# Fitting an antibody to a charged and nonpolar surface

How does an antibody grip a surface where charged side chains lie among nonpolar ones? Covering a charge costs it water and calls for a polar partner, while the methionines, prolines and aromatic rings nearby call for close packing. That is the problem at this site on a bacterial antibiotic biosynthesis monooxygenase, where helices, loops and a strand meet.

The target sequence: MERPVILERAIFAIKPGQAKDFEAAFAKAGPLIRAAKGCVQADMRPGIENPDSYILLVLWESVDDHMKGFRESPAFTEWRALLGPHFASPPAMEHYAEPL

The starting antibody Fv: VH: EVQLVQSGAEVKKPGESLKISCKGSGYNFAYSFIGWVRQMPGKGLEWMGVIYPADSDTRYSPSFQGQVTISADKSISTAYLQWSSLKASDTAMYYCARDLFDFFFGYIDPDSVVWGKGTTVTVSS VL: QSVLTQPPSASGTPGQRVTISCSGSSSNIGAQSVYWYQQLPGTAPKLFIYRNNNRPSGVPDRFSGSKSGTSASLAISGLRSEDEADYYCAAVDSSLFALVFGTGTKVTVL

Backbone model:
């Protein structure tokens, strides 16, 4: 019996001219979230229509693993310090249930 | 149980300094956001700013930038709101609240939102 | 500065439906989720609606939220005397990187 996973979807708008720096920062930050308890997979993708827009897709075993575990950890402090300087606006984030 | 305990009421004169406190318990204080909200007598809620205690990253409402100082001492699980020179117009109720605004994510876990009971500050000659 | 606009008051008799509007802009309500707080007299605010239309545990289902464009609405169906309070909308403003509250609406039960 496989446990269902949920999806975190986050949209990042990046300051003009900082897309490459943001990608370099994610190369350092990605391991932090991928090592988090309950993180099954984490992928960051640049937008095609808007190259300064990025989508982060994370599969979690539960919302609590994201919002209580990772978000309330020292790894999150480092993750936000790496990525946050590049944001043009506050990210938009939502969770989605297991696939149909 | 998560609680925010605020310091007691203050009666001050214009020009005096003041530092009021908000002590968190029942959760990992360093890794949650603490915001401050002003409510002048008979008026609405005004967001003043927020701090992330783990690294002291602080954001202010434009209306309060340069008017107050928000700080935290994570070793004693306490956030502070501070004035160097009070004005009569600073007379208000001041609330601290956990996780009203996560300025890194736009998502708020409703179970993490907790308000203190407020600190009344009265500034008069 | 940037403020969400609400009517100063709204009223109804027990059992009626009362709605409270919240008007913002493209940088706040148009871009971000809306939250609603209830403040009973002499108490701290309490979260009643989060992410436009969700209720925290313990909030009665007669409270509902909605959002359209740059405006949001709180509805109270089956108004009760204990609903007499001040209600505030709130949203993040993307251009300010700041939380903004609405001007507040006093609900009176007649």
């Amino acid at each position: 019996m496989e446990r269902p996973v949920i999806l975190e979807r986050a949209i990042f708008a990046i300051k003009p001219g900082q897309a490459k720096d943001f990608e370099a920062a994610f190369a350092k930050a990605g391991p932090l979230i991928r090592a988090a308890k309950g993180c099954v997979q984490a992928d960051m993708r640049p937008g095609i229509e808007n190259p300064d827009s990025y989508i982060l897709l994370v599969l979690w075993e539960s919302v609590d693993d994201h919002m209580k575990g990772f978000r309330e950890s020292p790894a999150f402090t480092e993750w936000r310090a790496l990525l946050g300087p590049h944001f043009a606006s506050p990210p938009a984030m939502e969770h989605y249930a297991e696939p149909l | 149980e998560v609680q925010l305990v605020q310091s007691g009421a203050e009666v001050k004169k214009p020009g005096e300094s003041l530092k009021i406190s908000c002590k968190g318990s029942g959760y990992n204080f360093a890794y949650s956001f603490i915001g401050w909200v002003r409510q002048m007598p008979g008026k609405g809620l005004e967001w003043m700013g927020v701090i992330y205690p783990a690294d002291s990253d602080t954001r202010y409402s434009p209306s309060f930038q340069g008017q107050v100082t928000i700080s935290a001492d994570k070793s004693i699980s306490t956030a502070y709101l501070q004035w160097s020179s009070l004005k009569a117009s600073d007379t208000a109720m001041y609330y601290c609240a956990r996780d009203l605004f996560d300025f890194f994510f736009g998502y708020i876990d409703p179970d993490s939102v907790v308000w203190g009971k407020g600190t009344t500050v009265t500034v008069s000659s | 500065q940037s403020v969400l606009t609400q009517p100063p008051s709204a009223s109804g008799t027990p059992g009626q439906r009362v709605t409270i509007s919240c008007s913002g802009s493209s940088s706040n309500i148009g871009a971000q989720s809306v939250y609603w707080y209830q403040q009973l007299p002499g108490t701290a605010p309490k979260l009643f609606i989060y992410r436009n239309n969700n209720r925290p545990s313990g909030v009665p289902d007669r409270f509902s939220g909605s959002k359209s464009g740059t405006s949001a609405s709180l509805a109270i169906s089956g108004l009760r005397s204990e609903d007499e309070a001040d209600y505030y909308c709130a949203a993040v403003d993307s251009s300010l990187f700041a939380l903004v509250f609405g001007t507040g609406t006093k609900v009176t039960v007649l």

Every structure and binding outcome here is a computed prediction, with no affinity measurement behind it. Antibody residues carry HC for heavy chain or LC for light chain, and all others belong to the target. Numbering runs sequentially along each chain rather than by an antibody scheme. Each candidate is made from, and compared with, the incumbent, the best design so far.

## LC F97W

What does a larger aromatic ring do at this CDR-L3 position?

Result: Predicted affinity is about the same, and the starting design remains the incumbent. LC Phe97 rests against the target loop of Ala88, Ser89 and Pro90. Tryptophan keeps those contacts and reaches Phe87, but the extra coverage brings no evident benefit.

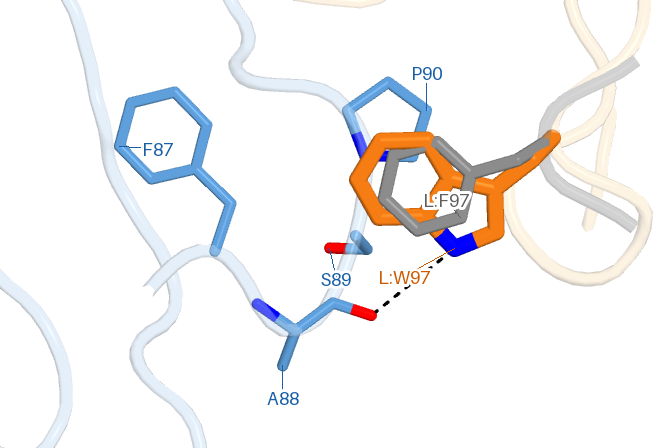
LC F97W, with the old side chain gray, the new one orange, and target Phe87, Ala88, Ser89 and Pro90 blue. The close-ups each come from a single predicted structure, whose polar contacts are dashed; the text follows the consensus of the predictions, so the two can differ.

## HC Y107W

How does tryptophan compare with tyrosine here in CDR-H3?

Result: The incumbent stays, with little change in predicted affinity. HC Tyr107 lies against target Met67, Met93 and His95. Tryptophan retains the methionines and gives up the histidine, suggesting that this last contact is dispensable or compensated.

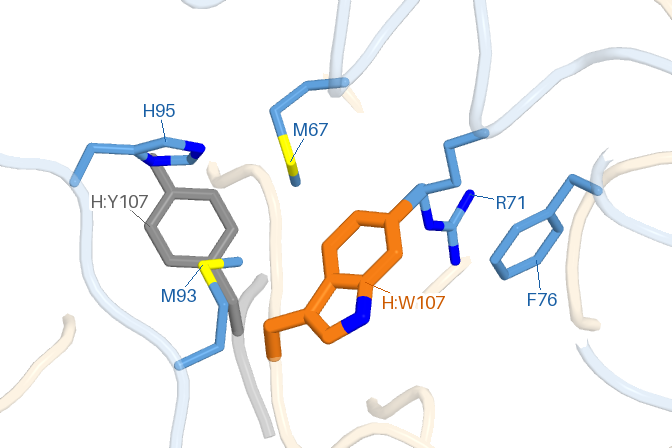
HC Y107W with target Met67, Met93 and His95.

## LC F97M

What if a flexible nonpolar chain replaces the CDR-L3 ring?

Result: Predicted affinity holds roughly level, and the mutation is set aside. Methionine loses target Ala88 but still covers Ser89 and Pro90, so this loop does not appear to require an aromatic partner.

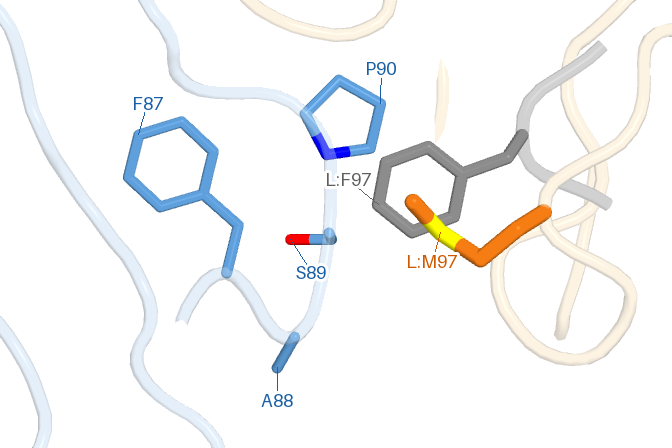
LC F97M beside target Ala88, Ser89 and Pro90.

## HC Y31F

Does the hydroxyl of this CDR-H1 tyrosine matter?

Result: Removing it leaves predicted affinity essentially unchanged, and the incumbent stands. Both rings sit against target Glu72, Ser73 and Pro74, which suggests that the ring supplies the useful contact.

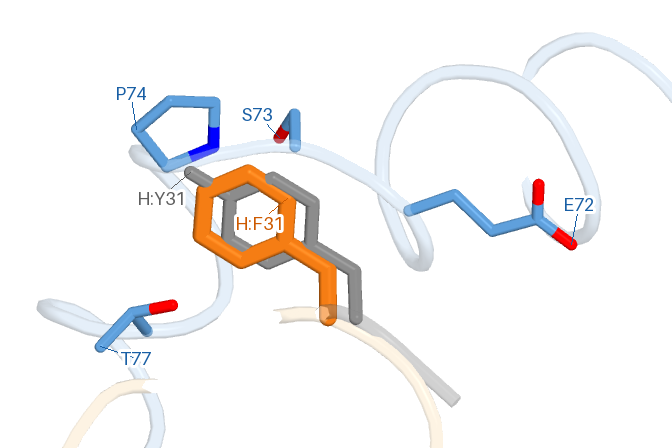
HC Y31F with target Glu72, Ser73 and Pro74.

## LC F97T

What happens with a small, polar side chain in CDR-L3?

Result: Predicted affinity decreases, so phenylalanine stays. Where the ring covers target Ala88, Ser89 and Pro90, threonine only grazes Pro90. Since tryptophan and methionine are both tolerated, the likely requirement is enough nonpolar bulk to reach the loop.

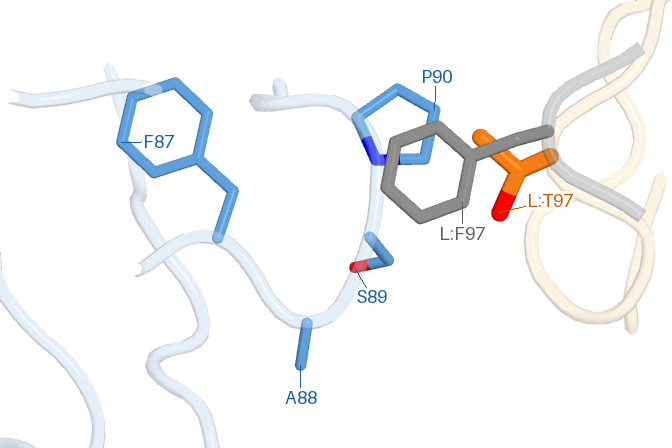
LC F97T near target Ala88, Ser89 and Pro90.

## HC F104W

What comes of enlarging this CDR-H3 ring?

Result: There is no clear shift in predicted affinity, and the incumbent remains. HC Phe104 contacts target Phe76, Arg80, Gly84 and Phe87. Tryptophan keeps all but Phe76, while HC Asp55 loses its contact with target Thr77.

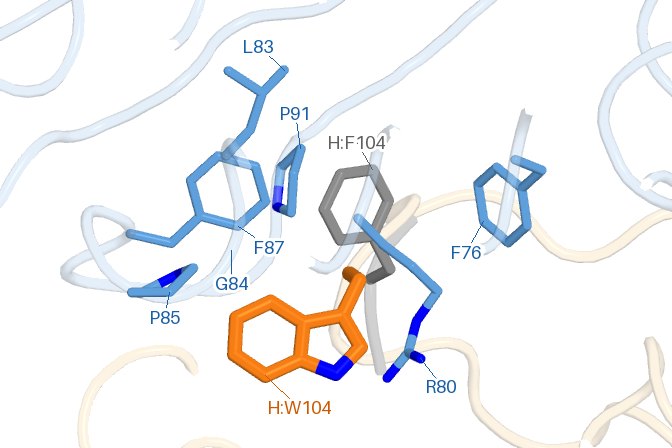
HC F104W among target Phe76, Arg80, Gly84 and Phe87.

## HC F104S

And what comes of replacing the same ring with serine?

Result: Predicted affinity increases, and this candidate becomes the incumbent. Serine trades the ring's packing for a hydrogen bond to target Arg80. HC Asp55 again loses target Thr77, so that loss does not distinguish serine from tryptophan. A small polar partner may suit the charged arginine better than either ring, even though it covers less surface.

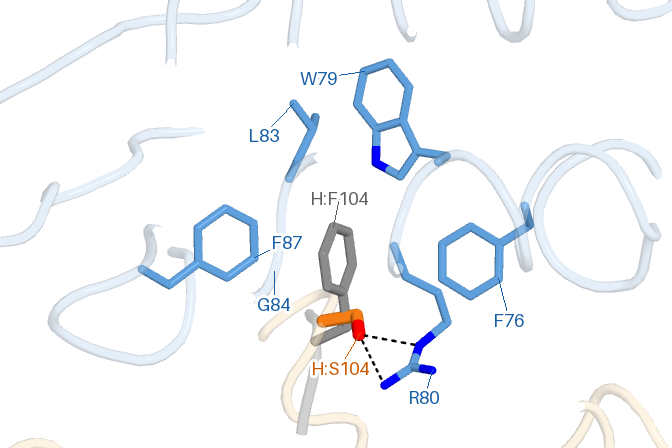
HC F104S with target Phe76, Arg80, Gly84 and Phe87.

## HC Y31F + HC P110D + LC F97W

How do two earlier aromatic swaps behave alongside a new aspartate in CDR-H3?

Result: Together they decrease predicted affinity, and none is kept. In the incumbent, HC Tyr31 has a backbone hydrogen bond with target Arg71, which disappears although the ring contacts persist. LC Trp97 again reaches target Phe87, and neither HC Pro110 nor its replacement steadily touches the target.

Elsewhere, HC Phe105 exchanges target His66 for Trp79, and HC Tyr107 gains a hydrogen bond to His95. Packing is lost between HC Asp57 and Arg80, and between HC Phe101 and Pro90. Removing a rigid proline may reshape CDR-H3, but that mutation is never tried alone, and the aromatic swaps were neutral on a different incumbent.

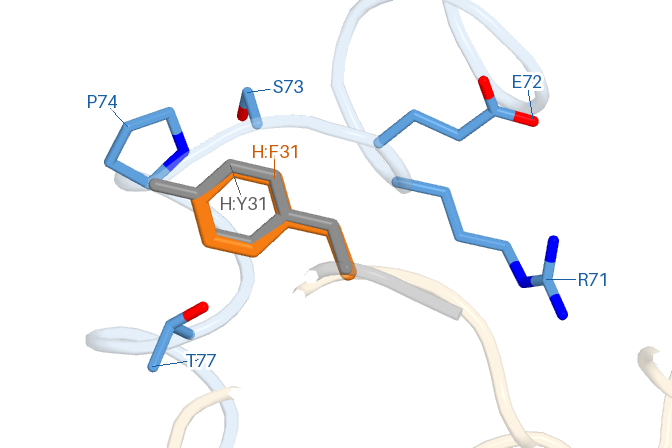
HC Y31F, from the combined candidate, with target Arg71, Glu72, Ser73 and Pro74.

## HC D109S

What is this negative charge in CDR-H3 worth?

Result: Predicted affinity hardly moves, and aspartate is retained. HC Asp109 forms a salt bridge with target Lys68, whereas serine merely brushes Met67. The bridge's attraction may do little more than repay the cost of taking water from both charges.

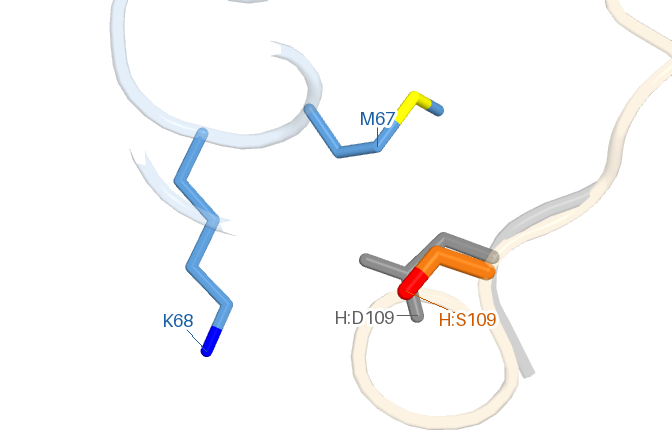
HC D109S beside target Met67 and Lys68.

## HC Y107Q + HC S112K + LC N53S

What follows from placing glutamine and lysine in CDR-H3 and serine in CDR-L2?

Result: Predicted affinity increases, and all three mutations join HC F104S in the incumbent. HC Gln107 gives up tyrosine's contacts with target Met67 and His95, but stays against Met93 and hydrogen bonds to its backbone. An amide is a natural partner for a strand's exposed backbone.

HC Ser112 has no steady target contact, while the lysine hydrogen bonds to the Met67 backbone and lies along Glu72, forming a salt bridge. HC Arg98 loses its own bridge to that glutamate. LC position 53 makes no steady contact either way. The new polar bonds plausibly explain the gain, but no single mutation can be credited.

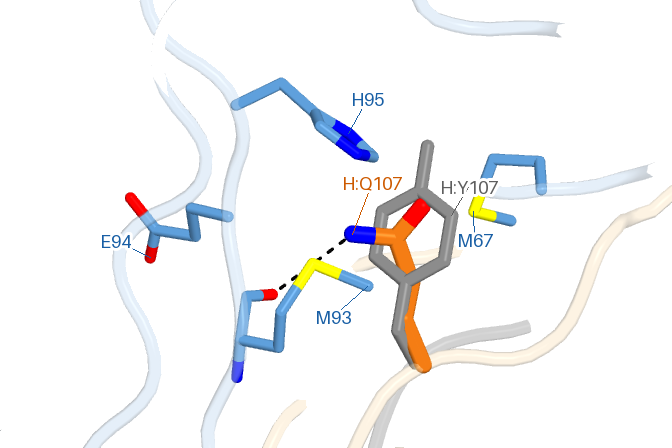
HC Y107Q, from the combined candidate, with target Met67, Met93, Glu94 and His95.

## HC F33K

How does lysine fare in place of this CDR-H1 ring?

Result: Predicted affinity decreases sharply, and the candidate is dropped. HC Phe33 lies against target Arg71. Lysine loses that contact and puts a positive charge near Arg80, so lost packing and repulsion probably both contribute. HC Tyr52 also loses target Phe76, and HC Phe103 replaces HC Phe101 against Pro90.

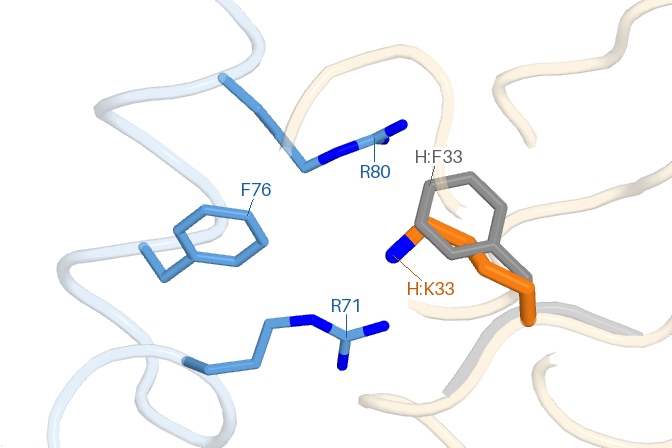
HC F33K with target Arg71, Phe76 and Arg80.

## HC D99N

What if this CDR-H3 aspartate keeps its size but becomes neutral?

Result: The mutation decreases predicted affinity and is not carried forward. HC Asp99 forms a salt bridge with target Arg71, while asparagine finds no steady partner. In addition, HC Lys112 now sits near the like-charged target Lys68, and HC Tyr52 loses Phe76. Charge seems to matter more here than at HC position 109.

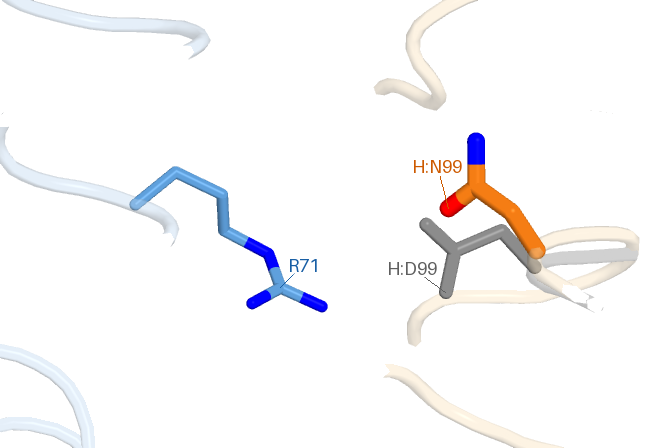
HC D99N beside target Arg71.

## HC F105Y

What does adding a hydroxyl to this CDR-H3 ring do?

Result: A large decrease in predicted affinity leaves the incumbent in place. HC Phe105 nestles among target His66, Met67, Arg71, Phe76 and Met93. Tyrosine gains a hydrogen bond to Glu8 but loses both methionines.

Although HC Phe33 gains contact with Arg80, HC Tyr31 loses its backbone bond to Arg71, and HC Tyr52 and HC Asp57 lose packing against Phe76 and Arg80, respectively. Fitting a hydroxyl into this pocket apparently costs more than the new bond returns.

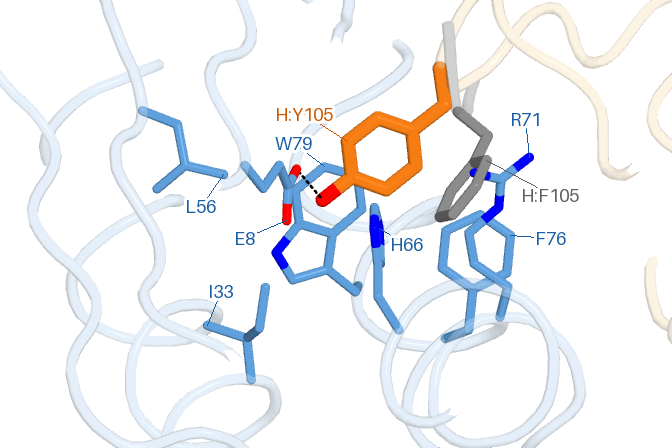
HC F105Y among target Glu8, His66, Arg71 and Phe76.

## HC Y31I + HC D57E + HC G106I

What happens with isoleucines in CDR-H1 and CDR-H3 and a longer acid in CDR-H2?

Result: Predicted affinity decreases greatly, and all three are discarded. HC Ile31 keeps the backbone bond to target Arg71 and contact with Glu72, but loses Ser73 and Pro74. HC Glu57 preserves the Arg80 salt bridge without aspartate's packing. HC Gly106 makes a backbone-to-backbone hydrogen bond with Met93, which isoleucine exchanges for contact with Pro90.

HC Tyr52 also loses packing against Phe76 and Thr77, as does HC Lys112 against Glu72, while HC Phe33 gains Arg80. Glycine may permit a close approach to the strand, but the three effects cannot be separated.

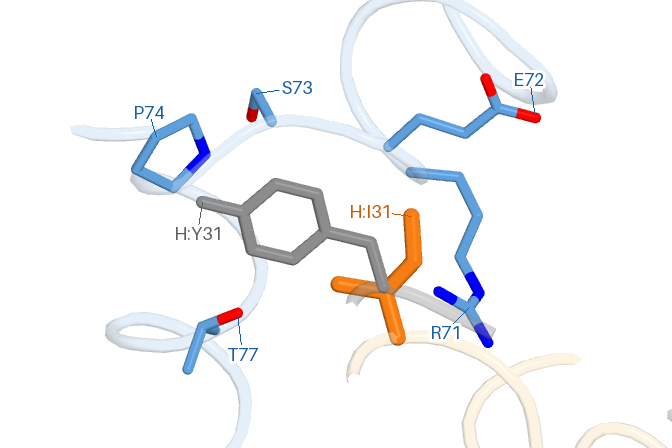
HC Y31I, from the combined candidate, with target Arg71, Glu72, Ser73 and Pro74.

## HC P53T

What is the effect of exchanging this CDR-H2 proline for threonine?

Result: Predicted affinity increases, making this candidate the incumbent. Neither residue steadily touches the target, so the contacts do not explain the gain.

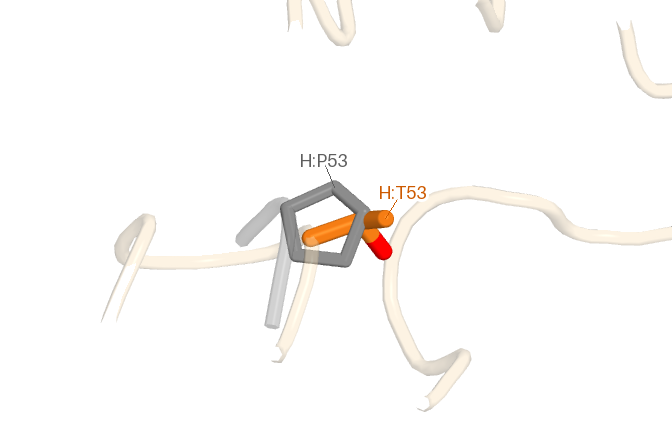
HC P53T, with no target residue close enough to be drawn.

## What this target wants from a binder

The best design carries HC P53T + HC F104S + HC Y107Q + HC S112K + LC N53S. Its predicted affinity is far higher than that of the start, and its interface is modelled with confidence.

Its sequence: VH: EVQLVQSGAEVKKPGESLKISCKGSGYNFAYSFIGWVRQMPGKGLEWMGVIYTADSDTRYSPSFQGQVTISADKSISTAYLQWSSLKASDTAMYYCARDLFDFSFGQIDPDKVVWGKGTTVTVSS VL: QSVLTQPPSASGTPGQRVTISCSGSSSNIGAQSVYWYQQLPGTAPKLFIYRNSNRPSGVPDRFSGSKSGTSASLAISGLRSEDEADYYCAAVDSSLFALVFGTGTKVTVL

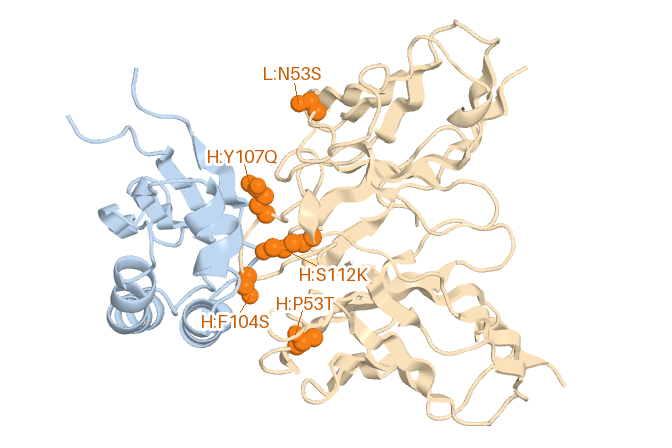
The final complex, with the target pale blue, the binder pale orange, and side chains that differ from the start as orange spheres.

The predictions favor phenylalanine at HC 105, in the pocket lined by target Met67, Phe76 and Met93. Beside it, HC Gly106 and HC Gln107 hydrogen bond to the target strand, and HC Lys112 pairs with Glu72, though the evidence for these three comes from combined mutations. The target loops appear to suit an aromatic ring at HC 31 and a sizeable nonpolar side chain at LC 97.

The target's arginines organize much of the rest. At Arg71, the models favor the ring of HC Phe33 and the charge of HC Asp99, with HC Asp102 also forming a salt bridge. At Arg80, they favor a small polar serine at HC 104, alongside HC Tyr52, HC Asp55 and HC Asp57. Threonine is preferred to proline at HC 53, for reasons the contacts leave open.

The predictions argue against a hydroxyl on HC Phe105, lysine at HC 33, neutralizing HC Asp99, or shrinking LC Phe97 to threonine. Enlarging rings to tryptophan brings no predicted gain wherever it is tried, so matching the local chemistry appears to count for more than adding bulk.